Biochemist: The target is an Activator of Hsp90 ATPase homologue 1/2-like C-terminal domain-containing protein, and the binder is an 87-residue minibinder.

Target sequence: MADPDEVRQEFDRFSLRSTLFAPASADRAYAVFTGSLADWWVREYTWSGPEALAELGMEPRAGGMLYEIGPYGFRGDWGRVLTWDPPRRLVFTWQLGPDRVPVPDPARASEVEVLFQPEGPELTRVDVEHRYFDRHGEAAEGYRKALTAGWHELLCRYLATVARGTD

Starting design: MKILKRFLEDAIDVIREMREKGASPEEIFEAVEEVYERYMPNIDPSDEDGKEEYELIKKLFEFLKFSFYNSGRDPLEELEKIEKKVD

Modelled complex:
């Protein structure tokens, strides 16, 4: 089980960096982050909602989509992989604005960079940086503040999922 | 889900007709938005069945924006799949 104090955060107006130590190799930390989204994501943080959400995932390649599948099998895309460099680096766009409206132009959407640095054979430092919130417009600082709490909750669940996979 | 079905049918028809005429993705999305705006006042969100249909159509339209501009998937094919599942 994850300890909430194990996710440390730093921020300014338009960026947020969360740091944690995953009890896994970099290969496994990367695989759980990218391939097991449905296991650690908070279901309420989806457009489909917790009862209608059928799938949540990330296509494992540059140009691949971050997506959910919801009511009647409708697929909603909400981000795109910009860098796919396992086991060390992942970059993707965050293409939902503060009003939950899609942002079609990725140059006007925020970005998330995830770095995985081995600290030992079963220990990996993970840095999650959500940046360029200013691209979301006038509500950007409030959106970053809301996502500070959101990322903390998400990453605590990620850690718990990684820890369960050690057995 | 009578209004959802009609919305889907009209949106699909608009996309097909405008693509055949060579309309841009932006022009097509604007036409679909006009269909959406025509249907939403016809749903009474004050009862539970109307509220559910209203929220579903609203969510679908919000995701459709992304599909027209940024997805590698065809929005027409996605709408057709949904339509087949709606009574």
């Amino acid at each position: 089980m994850a300890d909430p104090d194990e996710v440390r955060q730093e921020f300014d107006r338009f960026s947020l960096r969360s740091t944690l130590f995953a009890p896994a190799s970099a290969d496994r930390a990367y695989a759980v982050f990218t391939g097991s989204l449905a296991d650690w994501w908070v279901r309420e943080y989806t457009w489909s909602g917790p009862e209608a959400l059928a799938e949540l995932g990330m296509e494992p390649r540059a140009g691949g989509m971050l997506y959910e599948i919801g009511p009647y099998g409708f697929r909603g895309d909400w981000g795109r992989v910009l860098t796919w460099d396992p086991p060390r680096r992942l970059v993707f766009t965050w293409q939902l604005g503060p009003d939950r409206v899609p942002v079609p132009d990725p140059a006007r959407a925020s970005e998330v960079e995830v770095l995985f640095q081995p600290e030992g054979p079963e220990l990996t430092r993970v840095d999650v940086e959500h940046r360029y919130f200013d691209r979301h417009g006038e509500a950007a600082e409030g959106y970053r503040k809301a996502l500070t709490a959101g990322w903390h909750e998400l990453l605590c669940r990620y850690l718990a999922t990684v820890a369960r996979g050690t057995d | 889900m009578k209004i959802l079905k009609r919305f889907l049918e009209d949106a699909i028809d608009v996309i097909r007709e405008m693509r055949e005429k060579g309309a841009s993705p932006e022009e097509i999305f604007e036409a679909v938005e006009e269909v959406y705006e025509r249907y939403m006042p016809n749903i009474d969100p004050s009862d539970e069945d109307g509220k559910e249909e209203y929220e579903l159509i609203k969510k679908l339209f919000e995701f459709l924006k992304f599909s027209f501009y940024n997805s590698g998937r065809d929005p027409l094919e996605e709408l057709e799949k949904i339509e087949k599942k709606v009574d």

How does the binder sit?

Structural biologist: Its third helix lies across target strands and loops. Binder Leu56, Lys59, Leu60 and Phe63 cover a patch including target Trp47, Tyr72 and Phe74, while binder Phe66 reaches target Gln95 and Pro102. The following loop makes polar contacts with target Arg75 and Asp77, and the fourth helix rests against target Tyr72 and Phe74. All structures and binding effects here are computed estimates that await experimental confirmation.

Biochemist: In that loop, binder Arg73 forms a salt bridge with target Asp77 and hydrogen-bonds to the backbone of target Arg75. Does Arg73Gln confer improved predicted recognition?

Structural biologist: No; predicted recognition is essentially unaffected. Glutamine still touches target Arg75 but loses both bonds. Removing a positive charge beside that arginine may offset the loss.

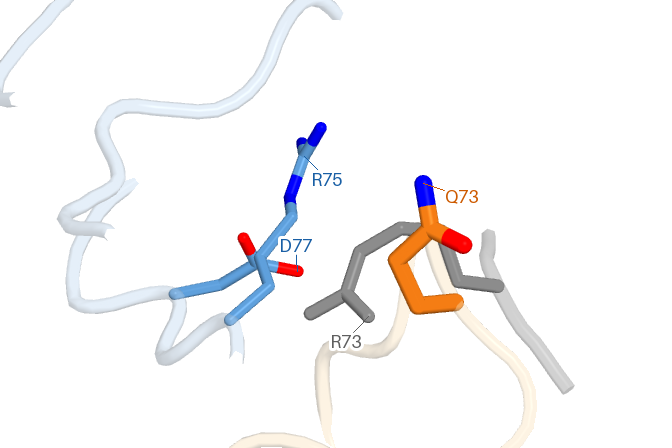
Binder mutation Arg73Gln beside target Arg75 and Asp77, with the old side chain gray, the new one orange and target residues blue. Dashes in these pictures mark polar contacts in a single prediction; the discussion ignores those that don't recur across predictions.

Biochemist: Binder Phe66 contacts target Met65, Asp77, Trp78, Gln95 and Pro102. What verdict would you give Phe66Tyr?

Structural biologist: Neutral; predicted binding is flat. Tyrosine leaves target Trp78 and picks up Val103 and Pro104. The ring probably does the same job, with little benefit from the hydroxyl.

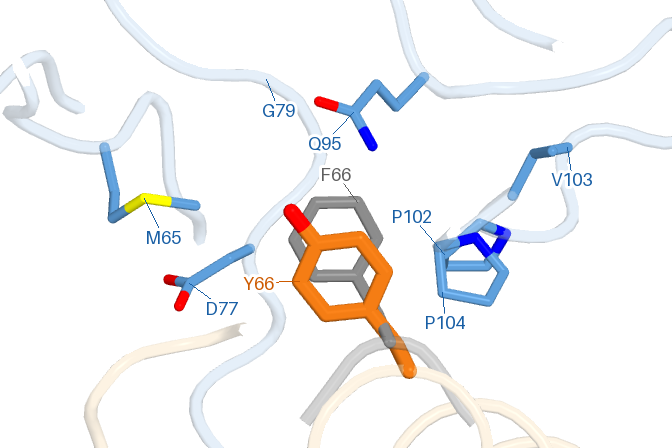
Phe66Tyr with target Met65, Asp77, Gln95, Pro102 and their neighbours.

Biochemist: Binder Lys51, in the third helix, has no lasting target contact. What does Lys51Arg do to predicted affinity?

Structural biologist: Nothing meaningful; it holds steady. Arginine keeps the charge and likewise stays clear of the target.

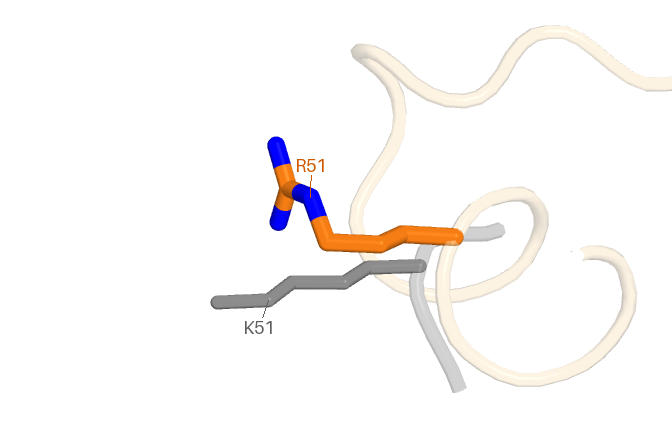
Lys51Arg, with no target residue near enough to draw.

Biochemist: Binder Met1 only grazes target Tyr72. Would a Met1Ile variant be expected to lose grip?

Structural biologist: No, its predicted grip stays about the same. Ile1 and binder Leu4 both settle against target Tyr72, but contacts so near a chain end may be too loose to matter.

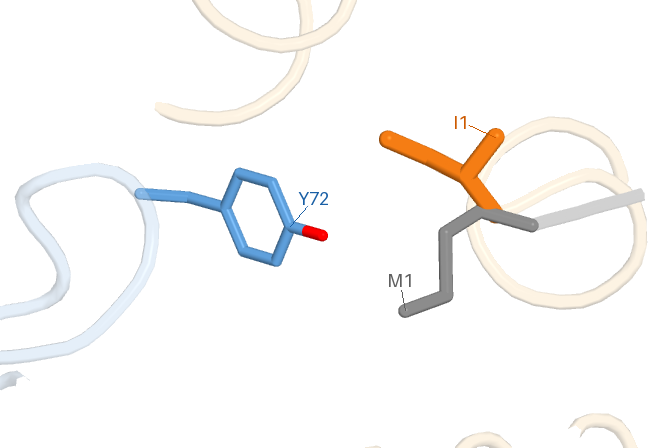
Met1Ile beside target Tyr72.

Biochemist: Binder Lys85, in the fourth helix, also lies against target Tyr72. Does Lys85Trp enhance predicted binding?

Structural biologist: No, it reduces predicted binding. The binder can no longer be placed reliably, so the cause is uncertain. A rigid indole may not fit where a flexible chain does.

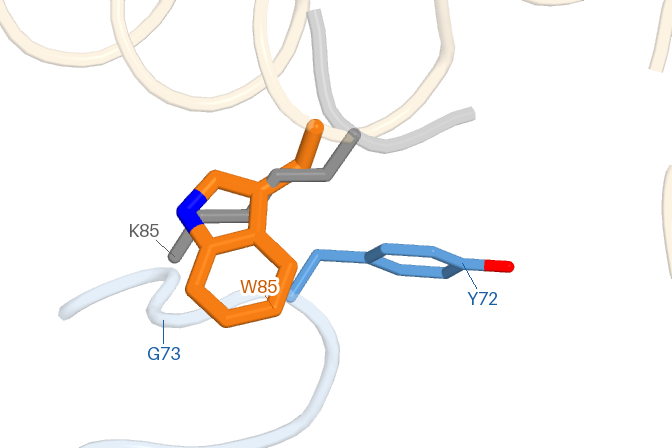
Lys85Trp near target Tyr72 and Gly73.

Biochemist: The next candidate replaces both the binder's ring near target Gln95 and Pro102 and its salt bridge to target Asp77. Statement: Phe66Ala/Arg73Tyr would impair predicted recognition. True?

Structural biologist: Not true; predicted recognition stays steady. Ala66 retains only target Pro102, while Tyr73 lies against target Arg75 and Asp77 and keeps the hydrogen bond to the Arg75 backbone. Both mutations could be harmless, or their effects could cancel.

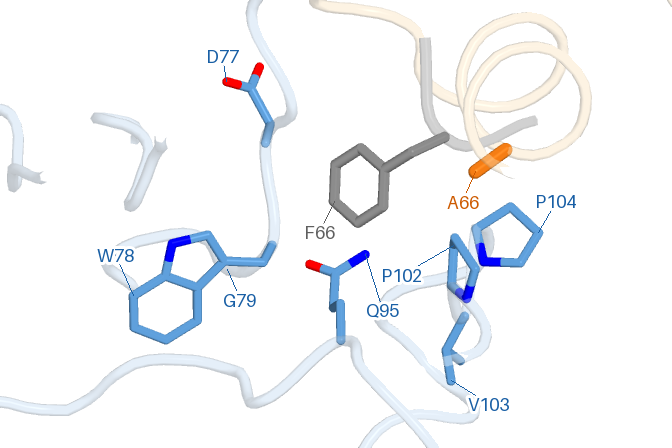
Phe66Ala with target Asp77, Trp78, Gln95, Pro102 and their neighbours.

Biochemist: Binder Leu64, in the third helix, just brushes target Phe74. Does Leu64Lys confer improved predicted recognition?

Structural biologist: No; it is about unchanged. Lysine lies along target Phe74 and hydrogen-bonds to the target Arg75 backbone, but binder Ser71 and Arg73 lose hydrogen bonds. This looks like an even trade.

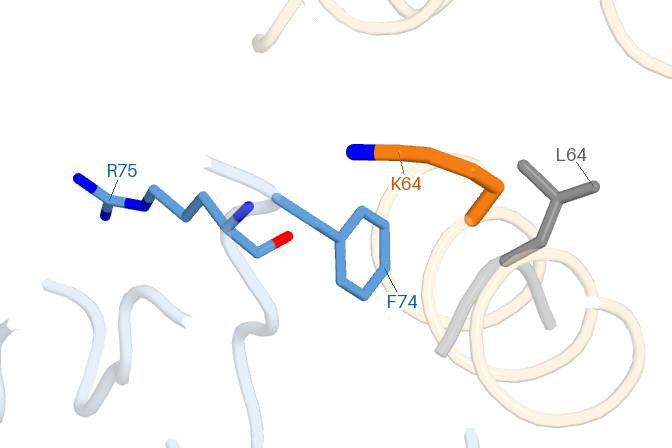
Leu64Lys beside target Phe74 and Arg75.

Biochemist: Binder Leu60 sits against target Phe74. What is your verdict on Leu60Val?

Structural biologist: Neutral; computed binding is flat. The shorter valine only skims target Trp47 and Phe74, so snug contact here seems dispensable, at least with a nonpolar replacement.

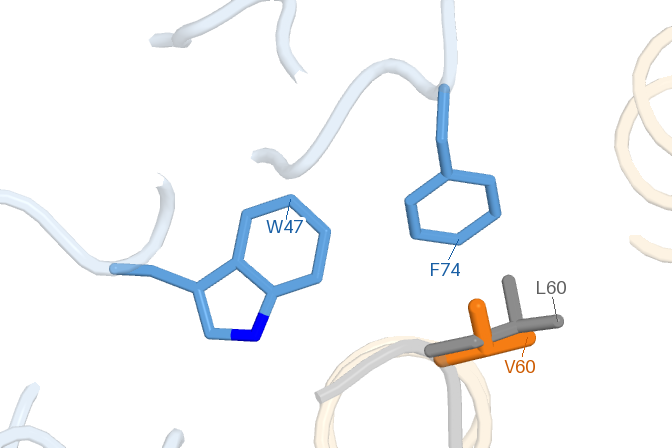
Leu60Val near target Trp47 and Phe74.

Biochemist: Back to binder Phe66, between target Met65, Asp77 and Pro102. What does Phe66Glu do to predicted affinity?

Structural biologist: Lowers it, and no dependable bound arrangement emerges. A carboxylate would plausibly be costly in these largely nonpolar surroundings, and would face the like charge of target Asp77.

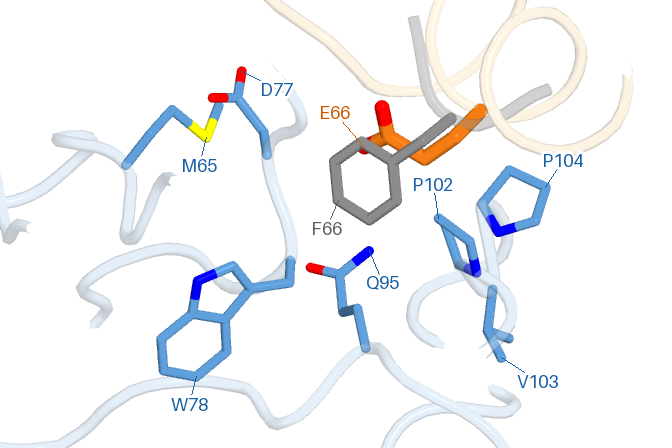
Phe66Glu with target Met65, Asp77, Trp78, Pro102 and their neighbours.

Biochemist: Binder Phe63 touches target Trp47, Phe74 and Gly76. Would a Phe63Met variant be expected to lose grip?

Structural biologist: No, its modelled grip is much the same. Methionine loses target Gly76 but still meets both aromatic residues, suggesting that hydrophobic bulk suffices without a ring.

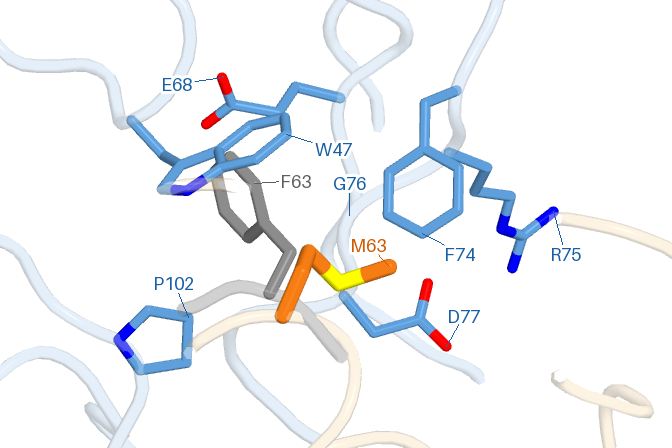
Phe63Met with target Trp47, Phe74, Gly76 and their neighbours.

Biochemist: Binder Leu56 contacts target Pro71 and Tyr72, and binder Glu62 is at the fringe of target Pro102. Does Leu56Met/Glu62Arg enhance predicted binding?

Structural biologist: No, it is essentially unaltered. Met56 keeps leucine's partners, as suits a similar hydrophobic chain, and Arg62 lies against target Trp47. Together they bring no net benefit.

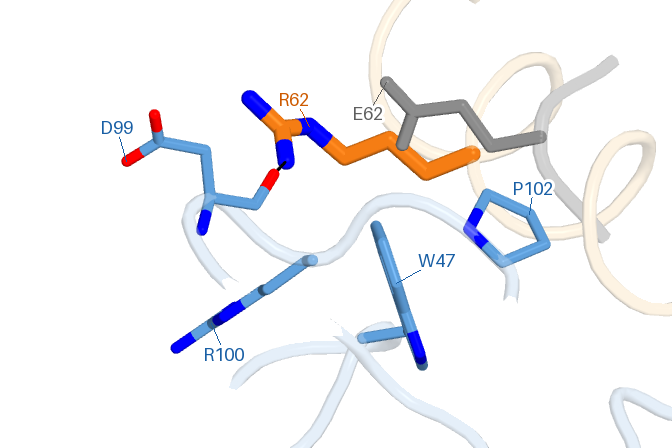
Glu62Arg with target Trp47, Asp99, Arg100 and Pro102.

Biochemist: Consider binder Lys85 again, against target Tyr72. Statement: Lys85Gln would impair predicted recognition. True?

Structural biologist: Not true; it stays steady. Glutamine keeps that contact. Set beside the tryptophan result, this suggests that a slender, flexible side chain matters more than the charge.

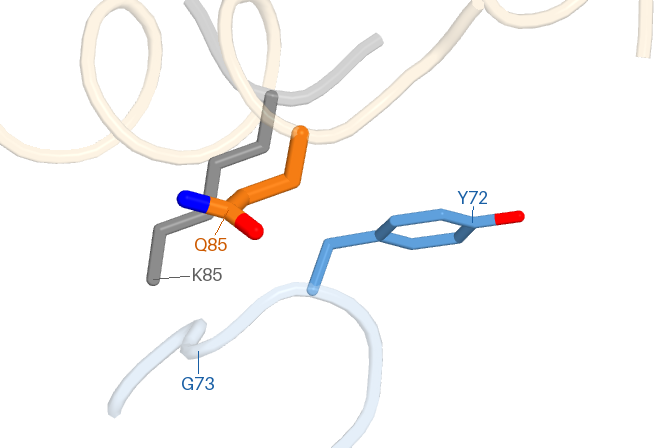
Lys85Gln near target Tyr72 and Gly73.

Biochemist: Binder Leu60 meets target Phe74, and binder Glu78, in the fourth helix, hardly reaches target Arg75. Does Leu60His/Glu78Lys confer improved predicted recognition?

Structural biologist: No, predicted recognition worsens, and the binder's placement becomes uncertain. Histidine brings polarity to a hydrophobic contact, and lysine puts positive charge near target Arg75. Either or both could be responsible.

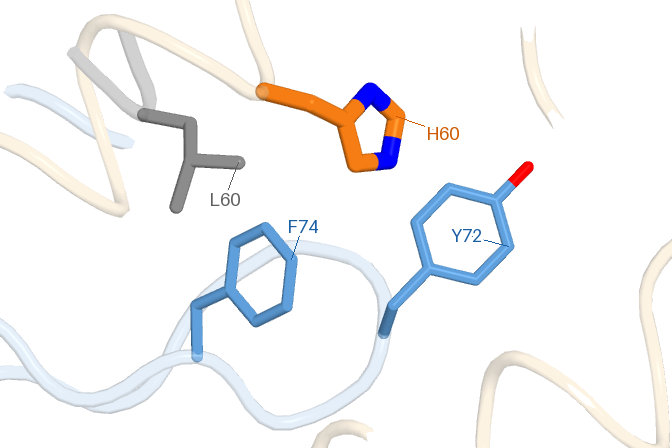
Leu60His near target Tyr72 and Phe74.

Biochemist: The current lead is still the starting design, with binder Arg73 paired to target Asp77 and close to target Arg75. What verdict would you give Arg73Tyr alone?

Structural biologist: Favourable; predicted binding goes up, and this becomes the current lead. Tyrosine lies against both residues and keeps the backbone hydrogen bond. Binder Glu78 also engages target Phe74 and the Arg75 backbone. Like glutamine, tyrosine removes the charge repulsion, but its broad ring probably supplies better contact. In hindsight, Phe66Ala seems to cancel this gain in the earlier pair.

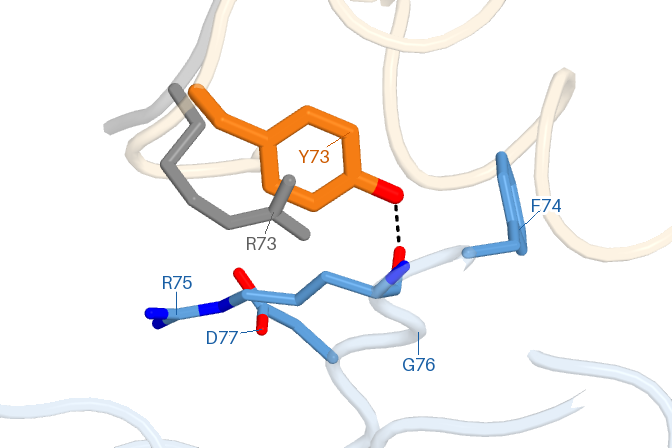
Arg73Tyr with target Phe74, Arg75, Gly76 and Asp77.

Biochemist: In this lead, binder Asn70 hydrogen-bonds to target Arg80 and the Pro104 backbone, while binder Glu78 holds those new contacts. What does Asn70Gly/Glu78Asn do to predicted affinity?

Structural biologist: Raises it, so both mutations join the current lead. Gly70 gives up target Pro104 but keeps its backbone bond to Arg80. Asn78 retains glutamate's contacts and lies closer against target Arg75. Binder Ser71 and Tyr73 exchange their earlier hydrogen bonds for backbone bonds to target Arg80 and Asp77, respectively. Glycine may let the helix end turn more easily, and asparagine may fit more closely, but their contributions cannot be separated.

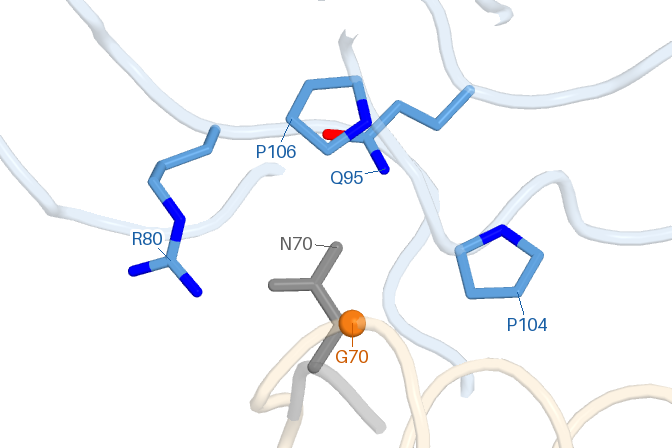
Asn70Gly with target Arg80, Gln95, Pro104 and Pro106.

Biochemist: Binder Phe68, in the third helix, makes no persistent target contact. Would a Phe68Ile variant be expected to lose grip?

Structural biologist: Yes, its predicted grip loosens. Isoleucine does not reach the target either, yet binder Gly70 and Ser71 lose their backbone bonds to target Arg80. The ring may support the binder's own fold and so position the loop.

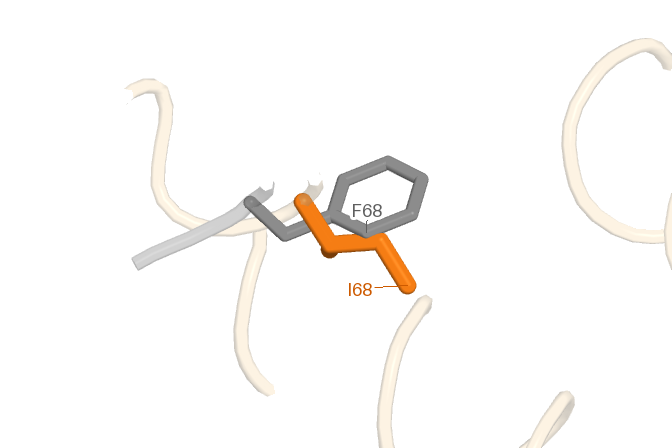
Phe68Ile, with no target residue within drawing range.

Biochemist: Binder Phe66 now touches target Met65, Asp77, Gln95, Pro102 and Pro104. Does Phe66Ser enhance predicted binding?

Structural biologist: No, it reduces predicted binding. Serine retains only target Pro104, and binder Ser71 loses its bond to target Arg80. A small polar group probably leaves the hollow underfilled, consistent with the apparent cost of alanine.

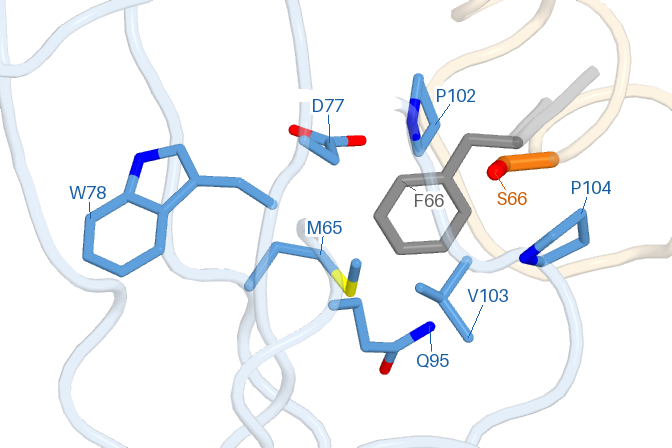
Phe66Ser with target Met65, Asp77, Gln95, Pro102, Pro104 and their neighbours.

Biochemist: Binder Ile82, in the fourth helix, rests against target Tyr72 and Phe74. Statement: Ile82Thr would impair predicted recognition. True?

Structural biologist: Not true; predicted recognition improves, making this the current lead. Threonine keeps both partners, while binder Leu4 gains target Tyr72 and binder Phe63 gains target Leu96. The smaller branched side chain might let the helices settle, though the contacts do not clearly explain the gain.

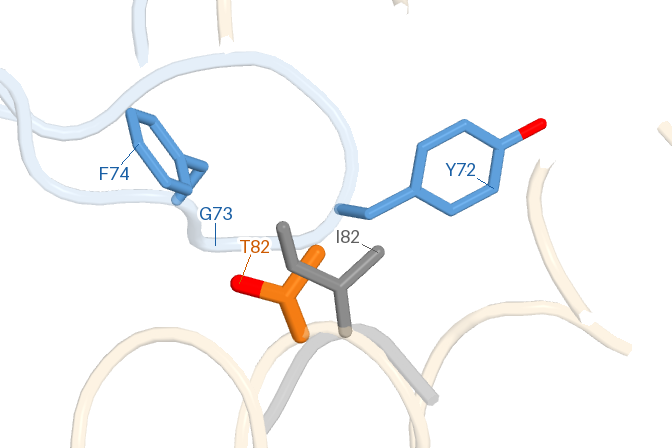
Ile82Thr with target Tyr72, Gly73 and Phe74.

Biochemist: Which design is best overall?

Structural biologist: That one, carrying Asn70Gly/Arg73Tyr/Glu78Asn/Ile82Thr. Its predicted binding is far better than the starting design's, and its interface is modelled with confidence.

Final design: MKILKRFLEDAIDVIREMREKGASPEEIFEAVEEVYERYMPNIDPSDEDGKEEYELIKKLFEFLKFSFYGSGYDPLENLEKTEKKVD

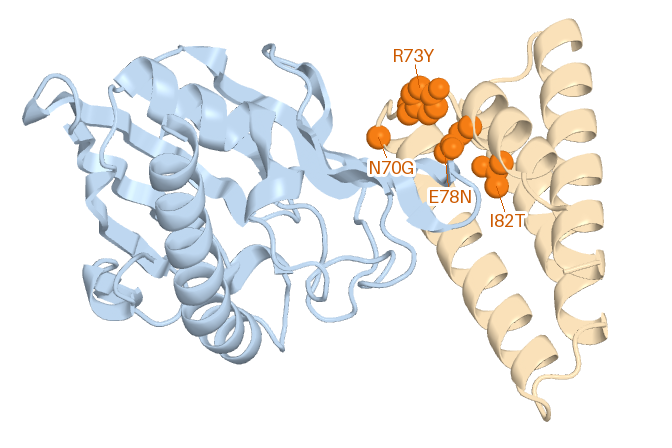
The final complex, with the target pale blue, the binder pale orange and side chains that differ from the start as orange spheres.

Biochemist: What does this target want from a binder?

Structural biologist: The predictions favor a largely hydrophobic third helix. Binder positions 56, 60 and 63 cover target Pro71, Tyr72, Phe74 and Trp47, with some latitude among nonpolar side chains. Position 66 prefers an aromatic ring, phenylalanine or tyrosine, in the hollow by target Met65, Gln95 and Pro102.

Around target Arg75, they favor tyrosine at binder position 73 and asparagine at 78, the latter paired with Gly70, whose backbone bonds to target Arg80. Beside target Tyr72, threonine suits binder position 82, and lysine or glutamine suits 85.

They argue against small or acidic residues at binder position 66, tryptophan at 85, and His60 combined with Lys78. They also favor keeping binder Phe68, which appears to support the interface without touching the target.